# An antibody Fv against a DUF3800 domain-containing protein

## The starting design and how it sat

The starting design was an antibody Fv that lay across two neighbouring surfaces of its target, a DUF3800 domain-containing protein from Dehalococcoidia, of which this sequence may be a single domain. Its heavy chain met an acidic loop, while its light chain rested mostly on helices. Every structure and outcome here was computed, so the effects on binding are plausible estimates that nobody measured.

The target: MEKIKALYMFLDESADSTKHRATVDTPSVTLTVVGVSSPEVAIQTAKQLIQEGKAELVELCGACGYRVAKAVYEAVGDQAPVGMTVHQFDNAPKICELIKKWG

The starting Fv: VH: EVQLVESGGGLVQPGGSLRLSCAASGFTISGKHLSWVRQAPGKGLEWVSVIAGNGKINYADSVKGRFTISRHNSKNTLYLQMNSLRAEDTAVYYCARFHSEYGVWGQGTTVTVSS VL: DIVMTQSPSFLSASVGDRVTITCRASQGNPYATSAWYQQKPGKAPKLLIYANSILHSGVPSRFSGSGSGTEFTLTISSLQPEDFATYYCQQSLNDLYTTFGQGTKLEIK

Computed backbone of the complex, before any changes:
């Protein structure tokens, strides 16, 4: 059984992408989660893991937004699909409250 | 409004020392990437040092061993301690935040190293 | 050390012209990304483009960036009077390594 190798990246300027990562394996999926400090590191991480054969699907957290997703897609979208988390209006009050923790 | 304001520049003799300060406002410097960049008179931009949001530090080869970057989170201020200054260190010194959609630079502080 | 070389070093152009500035790294790194800055005399640099192609907030859409690896390009699709300045590329690799190009002075013809 061949696994799908997925990469999920979350944007956090305090992250170290070589330290803040983890992998979860199931029989059909290997998911690597990576904290990335910037859009630049997101692009670099996606390219590196795809080149190493460790990612073939890229997912982005909701903090990235459309412009970062576009930049990642332009960088690697001919080699892997690129998706992103989006929220709906009914989440807006709760998201705004959570973001206050970041100051 | 997001701002960076440098201070501490001046005239110093070769071999001397200065400490530059960069006060940040409108954001907290803890967990953020901050750099020093310099520009000699009539010349281009030269990256000097970075302190990353994860705490890692790097320096340009031309200043390694002589300059020290640091930050004081409760003062929201970045520092550059410059020792063993040379004539070629004469420049306007900027602090900047690169890893951000803000793209913030200070106005610069001038360092002149001359006999 | 990676050297970033901008081409051309000087450019003379008229309002309305399309302008392209190229930045080449002395060594290719497929993972490196670029940024572009504008600087006017006596002023701090101003960010135009980061992460290869992301337009910084408030920057006019006539500016665009592209490229990867060893070659990066800034394009201004139709010059305006306020665009006459010096332009710098910057290459970044991870959080800790960055290098600026030597600059391109864009003058009115």
């Amino acid at each position: 059984m061949e696994k799908i190798k997925a990469l999920y990246m979350f944007l956090d300027e305090s992250a170290d992408s070589t330290k803040h990562r983890a992998t979860v394996d199931t029989p059909s999926v290997t998911l690597t989660v990576v904290g990335v400090s910037s859009p630049e590191v997101a692009i670099q991480t996606a390219k590196q893991l795809i080149q190493e054969g460790k990612a073939e699907l890229v997912e982005l957290c909701g903090a990235c937004g459309y412009r970062v997703a576009k930049a990642v897609y332009e960088a690697v979208g001919d080699q892997a699909p690129v998706g992103m988390t989006v929220h709906q209006f009914d989440n807006a009050p709760k998201i705004c409250e959570l973001i206050k923790k970041w100051g | 409004e997001v701002q960076l304001v440098e201070s501490g520049g001046g005239l110093v003799q070769p071999g001397g020392s200065l400490r530059l300060s960069c006060a940040a406002s409108g954001f907290t410097i803890s967990g953020k990437h901050l750099s020093w960049v310099r520009q000699a008179p009539g010349k281009g931009l030269e990256w000097v040092s970075v302190i990353a949001g994860n705490g890692k530090i790097n320096y340009a080869d031309s200043v390694k061993g002589r300059f020290t970057i640091s930050r004081h989170n409760s003062k929201n201020t970045l520092y550059l301690q410059m020792n063993s200054l040379r004539a070629e260190d004469t420049a306007v010194y900027y602090c900047a935040r690169f890893h951000s959609e803000y793209g913030v630079w200070g106005q610069g502080t001038t360092v002149t190293v001359s006999s | 050390d990676i050297v970033m070389t901008q081409s051309p070093s000087f450019l003379s152009a008229s309002v309305g012209d399309r302008v392209t500035i190229t930045c080449r790294a002395s060594q290719g790194n497929p993972y490196a990304t670029s940024a572009w800055y504008q600087q006017k005399p006596g002023k701090a640099p101003k960010l135009l483009i980061y992460a290869n192609s992301i337009l910084h907030s408030g920057v006019p859409s006539r500016f665009s960036g592209s490229g990867s690896g060893t070659e990066f390009t800034l394009t201004i699709s139709s010059l305006q009077p306020e665009d006459f300045a010096t332009y710098y590329c910057q290459q970044s690799l991870n959080d800790l390594y960055t290098t600026f190009g030597q600059g391109t002075k864009l003058e009115i013809k």

Numbering runs sequentially along each chain. Binder residues are called heavy or light, and all others belong to the target.

At the loop, heavy Arg97 and heavy Lys56 made salt bridges with the target's Glu13 and Asp16. The light chain covered one helix from Pro39 to Gln48 and reached Arg67, Ala71 and Glu74 on another. A script chose the substitutions, building each variant on the current lead, the best design up to that point.

## Heavy CDR-H2 and the acidic loop

The first variant changed heavy Asn54 to Asp and light Tyr31 to Phe, and predicted binding was greatly reduced. Heavy Asn54 had hydrogen-bonded to the backbone of Ala15 and leaned on Asp16, while light Tyr31 had lain against Gln44, Lys47 and Gln48. The variant could not be placed with confidence. A carboxylate beside Asp16 may have been repelled, but the missing tyrosine hydroxyl could also have mattered.

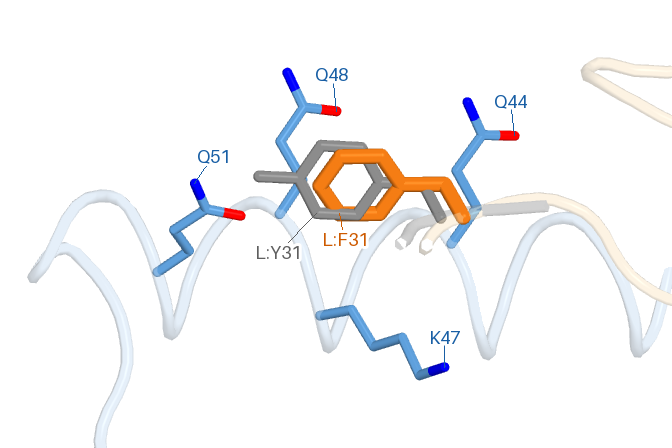
Light Tyr31 to Phe beside the target's Gln44, Lys47, Gln48 and Gln51, with the old side chain gray, the new one orange and the target blue. Here and below, any dashes link polar atoms that lie close in one sampled model; the discussion ignores those that don't recur across predictions.

Heavy Asn54 to Ser, on its own, scored above the starting design. Serine gave up the bond to Ala15 but stayed against Asp16, and heavy His99 gained contact with Glu40. A small, neutral side chain apparently suited this spot even at the cost of a hydrogen bond. This became the current lead.

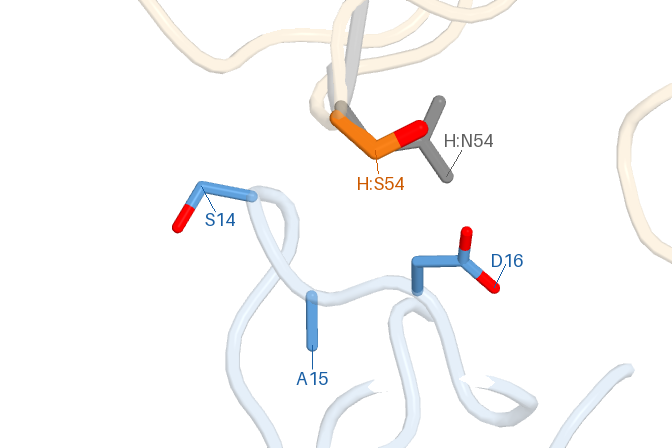
Heavy Asn54 to Ser beside the target's Ser14, Ala15 and Asp16.

## Light CDR-L2 and the heavy loops

Heavy Gly31 to Asp, together with light Ala51 to Pro, was predicted to be very harmful. In the starting design, heavy Gly31 had shared a backbone hydrogen bond with Ser14. Light Ala51 had sat against Pro39 and Glu40, bonding to the latter through its backbone. No reliable arrangement emerged for the variant. Proline has no backbone NH to donate, which made it a suspect, although this pair could not settle the matter.

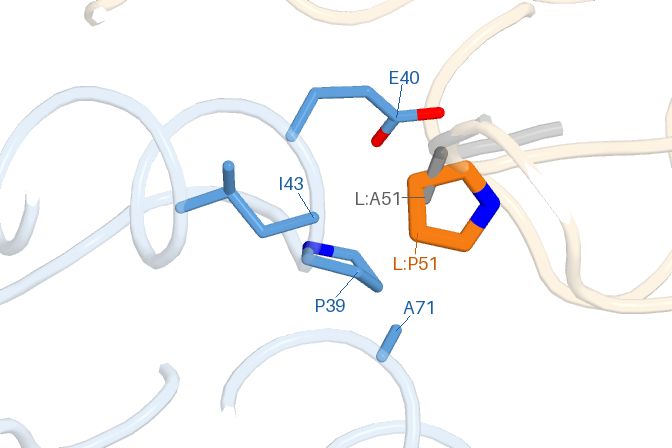
Light Ala51 to Pro, laid onto the earlier design's pose, near the target's Pro39, Glu40, Ile43 and Ala71.

A variant carrying light Asn52 to Phe and light Ile54 to Phe scored far below the current lead. The asparagine had only grazed Ile43, but the isoleucine had nestled against Arg67, Val68 and Ala71. Neither ring found a lasting contact, and light Pro30 lost its backbone bond to Lys47. Two aromatic groups were probably more than this stretch could accommodate.

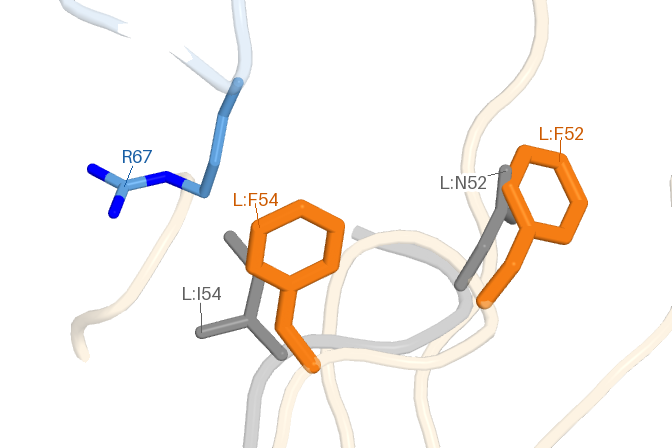
Light Ile54 to Phe and light Asn52 to Phe near the target's Arg67, with the old binder laid onto the new pose.

With heavy Leu34 to Met and heavy His99 to Gly, predicted binding was again sharply reduced. Heavy Leu34 had made no consistent contact with the target, whereas heavy His99, in CDR-H3, had touched Glu40. The resulting complex was too uncertain to read. Glycine may have loosened the loop, or methionine may have disturbed the packing beneath CDR-H1.

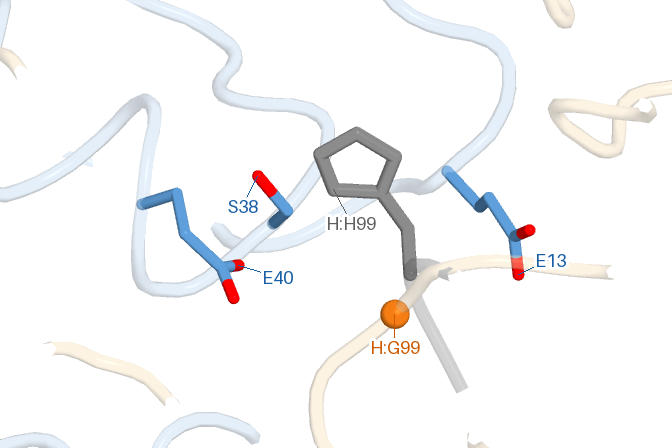
Heavy His99 to Gly, laid onto the earlier design's pose, near the target's Glu13, Ser38 and Glu40.

Light Asn52 to Asp with light Ile54 to Leu improved predicted binding. The aspartate brushed Lys47, where a negative charge could be welcome, and the leucine kept Arg67 and Ala71 while letting go of Val68. Elsewhere, heavy Lys56 gained a hydrogen bond to Thr18, and heavy His99 left Glu40. Neither substitution could be credited alone, and both were carried into the new current lead.

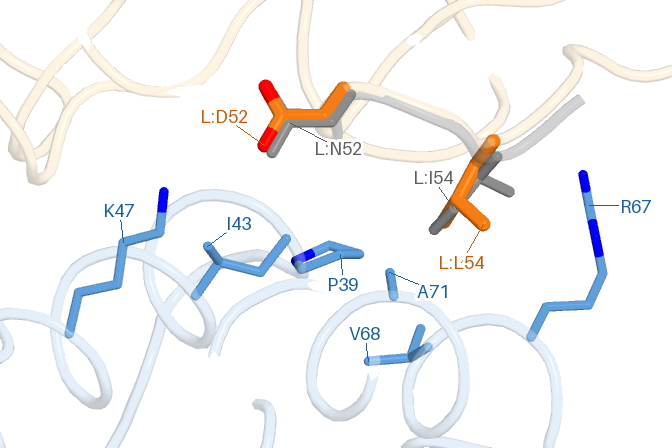
Light Ile54 to Leu and light Asn52 to Asp among the target's Pro39, Ile43, Lys47, Arg67, Val68 and Ala71.

## The acidic loop and the Arg67 patch

The next variant, heavy His33 to Tyr with light Leu54 to Ile, scored below the current lead. The tyrosine kept the backbone bond that histidine had made to Glu13. The isoleucine regained Val68, and light Tyr50 and light Ala51 settled against Pro39. These added contacts did not explain the decline.

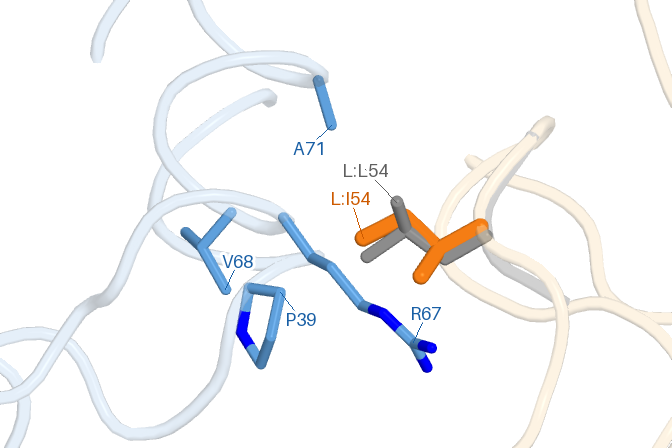
Light Leu54 to Ile beside the target's Pro39, Arg67, Val68 and Ala71.

Returning heavy Ser54 to Asn was predicted to be harmful. The bond to the Ala15 backbone came back, but heavy Lys56 lost both its packing against Asp16 and its bond to Thr18. Serine had now been favored over asparagine in two backgrounds, perhaps because the shorter side chain left its neighbours more room along the loop.

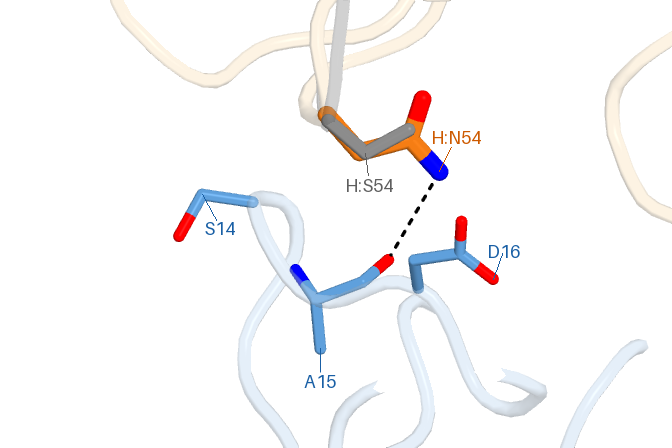
Heavy Ser54 to Asn beside the target's Ser14, Ala15 and Asp16.

When heavy Ser54 to Asn was combined with light Leu54 to Ile, predicted binding was reduced. Asparagine again reached Ala15, and heavy Lys56 suffered the same losses. Isoleucine recovered Val68, and contacts with Pro39 and Glu13 appeared elsewhere. Since asparagine had scored lower by itself, this said little about isoleucine beyond its failure to make up the difference.

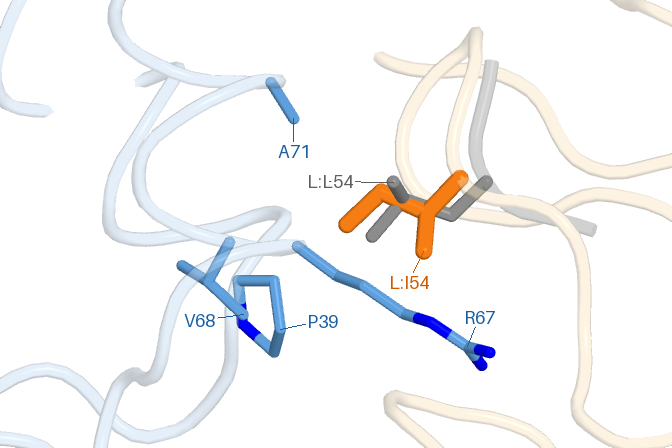
Light Leu54 to Ile near the target's Pro39, Arg67, Val68 and Ala71.

Heavy Gly53 to Gln, a single substitution in CDR-H2, scored far below the current lead. Glycine had only skimmed Glu13 and Ser14, while glutamine reached out to hydrogen-bond with Ser37 and the Ala15 backbone. However, heavy His33 lost its bond to Glu13, heavy His99 lost one to Ser38, and heavy Lys56 no longer lay against Asp16. The longer side chain seemed to win its contacts by displacing established ones.

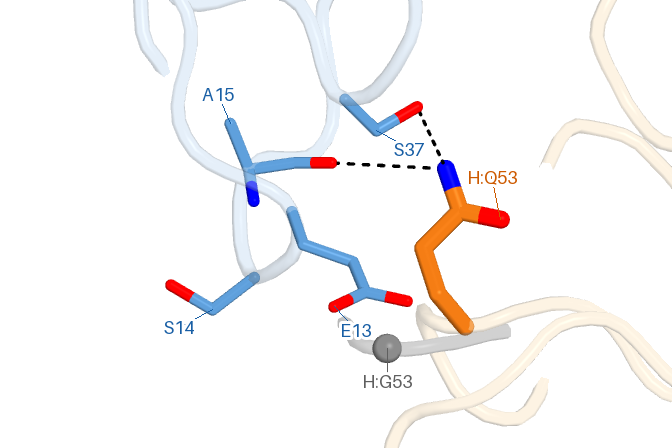
Heavy Gly53 to Gln among the target's Glu13, Ser14, Ala15 and Ser37.

## The light chain along the Pro39 to Gln51 helix

Heavy Gly31 to Asp with light Leu93 to Tyr was predicted to be helpful. The glycine had by now been only loosely near Glu13 and Ser14, and the aspartate rested against Ser14. In CDR-L3, tyrosine kept leucine's packing on Gln44 and added a hydrogen bond to Gln48, although heavy Lys56 lost Thr18. A ring with a polar tip plausibly suited this glutamine-rich surface, but the two contributions were not separated. Both substitutions entered the current lead.

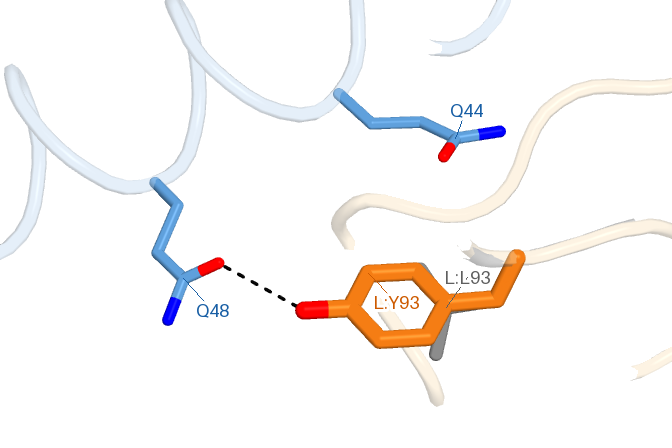
Light Leu93 to Tyr beside the target's Gln44 and Gln48.

Pairing light Ala51 to Pro with light Leu54 to Ile greatly reduced predicted binding. Alanine had supplied packing and a backbone bond at Glu40, and leucine had covered Arg67 and Ala71. This variant had no trustworthy placement. Earlier variants that restored isoleucine had still docked, so suspicion fell more on proline.

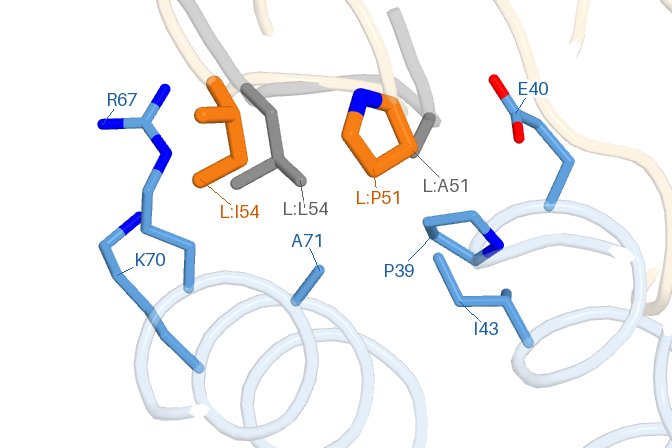
Light Ala51 to Pro and light Leu54 to Ile, laid onto the earlier design's pose, near the target's Pro39, Glu40, Ile43, Arg67, Lys70 and Ala71.

Heavy Glu101 to Arg alongside light Ala51 to Pro scored far below the current lead. Neither side chain at heavy position 101 held a contact with the target. Proline lay against Pro39 and Ile43 and lost alanine's hold on Glu40. Light Thr33 traded Gln44 for a bond to Glu40, and light Tyr31 left Gln51, suggesting that the light chain had shifted on the helix.

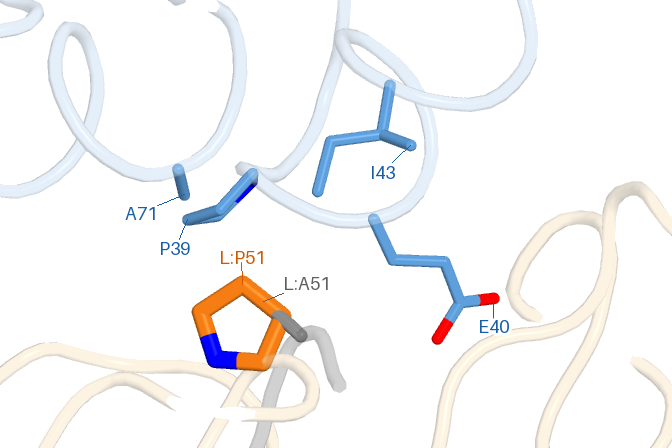
Light Ala51 to Pro beside the target's Pro39, Glu40, Ile43 and Ala71.

Light Tyr31 to Phe with light Tyr93 to Gln was predicted to be harmful. Phenylalanine preserved the packing on Lys47, Gln48 and Gln51. Glutamine, however, scarcely reached Gln44 and made no bond to Gln48, and light Asn94 lost its backbone bond to Gln44. The contacts pointed toward light position 93, though a cost from the phenylalanine could not be excluded.

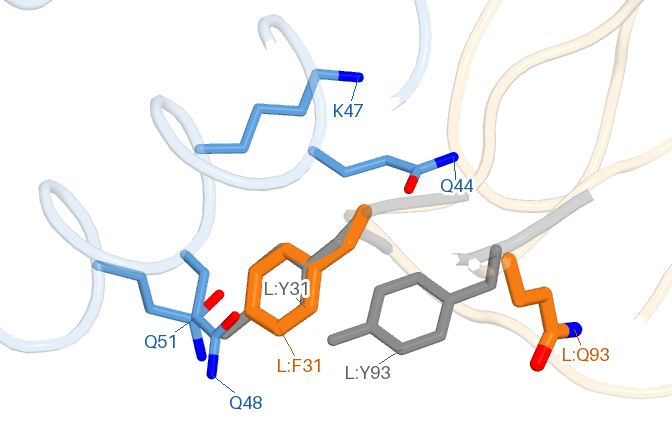
Light Tyr31 to Phe and light Tyr93 to Gln along the target's Gln44, Lys47, Gln48 and Gln51.

Light Ala51 to Pro by itself greatly reduced predicted binding. Proline touched Pro39, Ile43 and Ala71, but the backbone bond to Glu40 was gone. Light Thr33 also lost Gln44, and light Tyr93 lost Gln48. Proline alone was thus enough for a large drop, probably because its ring removed a hydrogen-bond donor and altered how the loop met the helix.

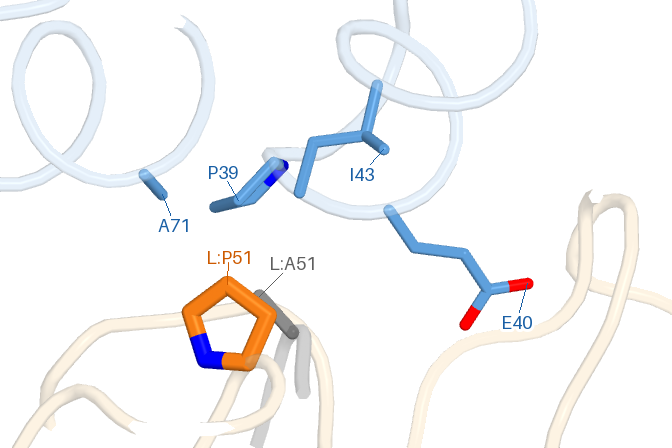
Light Ala51 to Pro among the target's Pro39, Glu40, Ile43 and Ala71.

## What the target wants from a binder

The best design carried heavy Gly31 to Asp, heavy Asn54 to Ser, light Asn52 to Asp, light Ile54 to Leu and light Leu93 to Tyr. It scored far above the start, with moderate confidence in its predicted interface.

Its sequence: VH: EVQLVESGGGLVQPGGSLRLSCAASGFTISDKHLSWVRQAPGKGLEWVSVIAGSGKINYADSVKGRFTISRHNSKNTLYLQMNSLRAEDTAVYYCARFHSEYGVWGQGTTVTVSS VL: DIVMTQSPSFLSASVGDRVTITCRASQGNPYATSAWYQQKPGKAPKLLIYADSLLHSGVPSRFSGSGSGTEFTLTISSLQPEDFATYYCQQSYNDLYTTFGQGTKLEIK

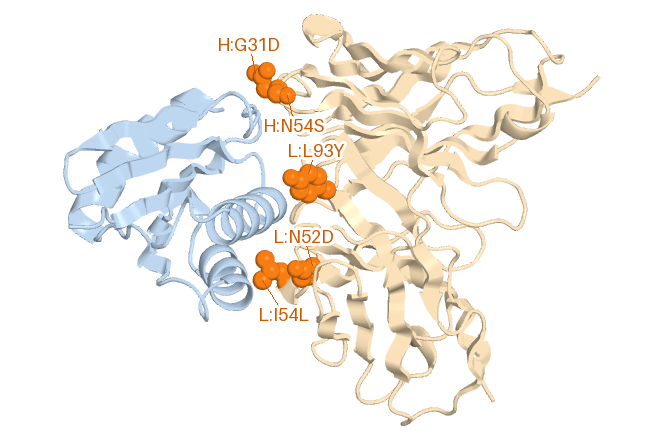
The whole final complex, with the target pale blue, the binder pale orange and the side chains that differ from the start as orange spheres.

At the acidic loop, the predictions favored a design with positive partners for Glu13 and Asp16, supplied by heavy Arg97 and heavy Lys56, and a backbone bond from heavy His33 to Glu13. They preferred small residues nearby, glycine at heavy 53 and serine at heavy 54. Aspartate at heavy 31 was accommodated against Ser14.

On the helices, they favored alanine at light 51, with its backbone free to bond to Glu40. Tyrosines at light 31 and 93 covered the stretch from Gln44 to Gln51, while light Thr33 and the CDR-L3 backbone bonded to Gln44. Light Leu54 offered an aliphatic side chain to Arg67 and Ala71, with light Ser53 bonding to Glu74. That leucine and light Asp52 were supported as a pair.

The clearest things to avoid were proline at light 51, glutamine at heavy 53 and paired phenylalanines at light 52 and 54. An added hydrogen bond was no guarantee of better predicted binding, especially when it came at the expense of the neighbours' contacts.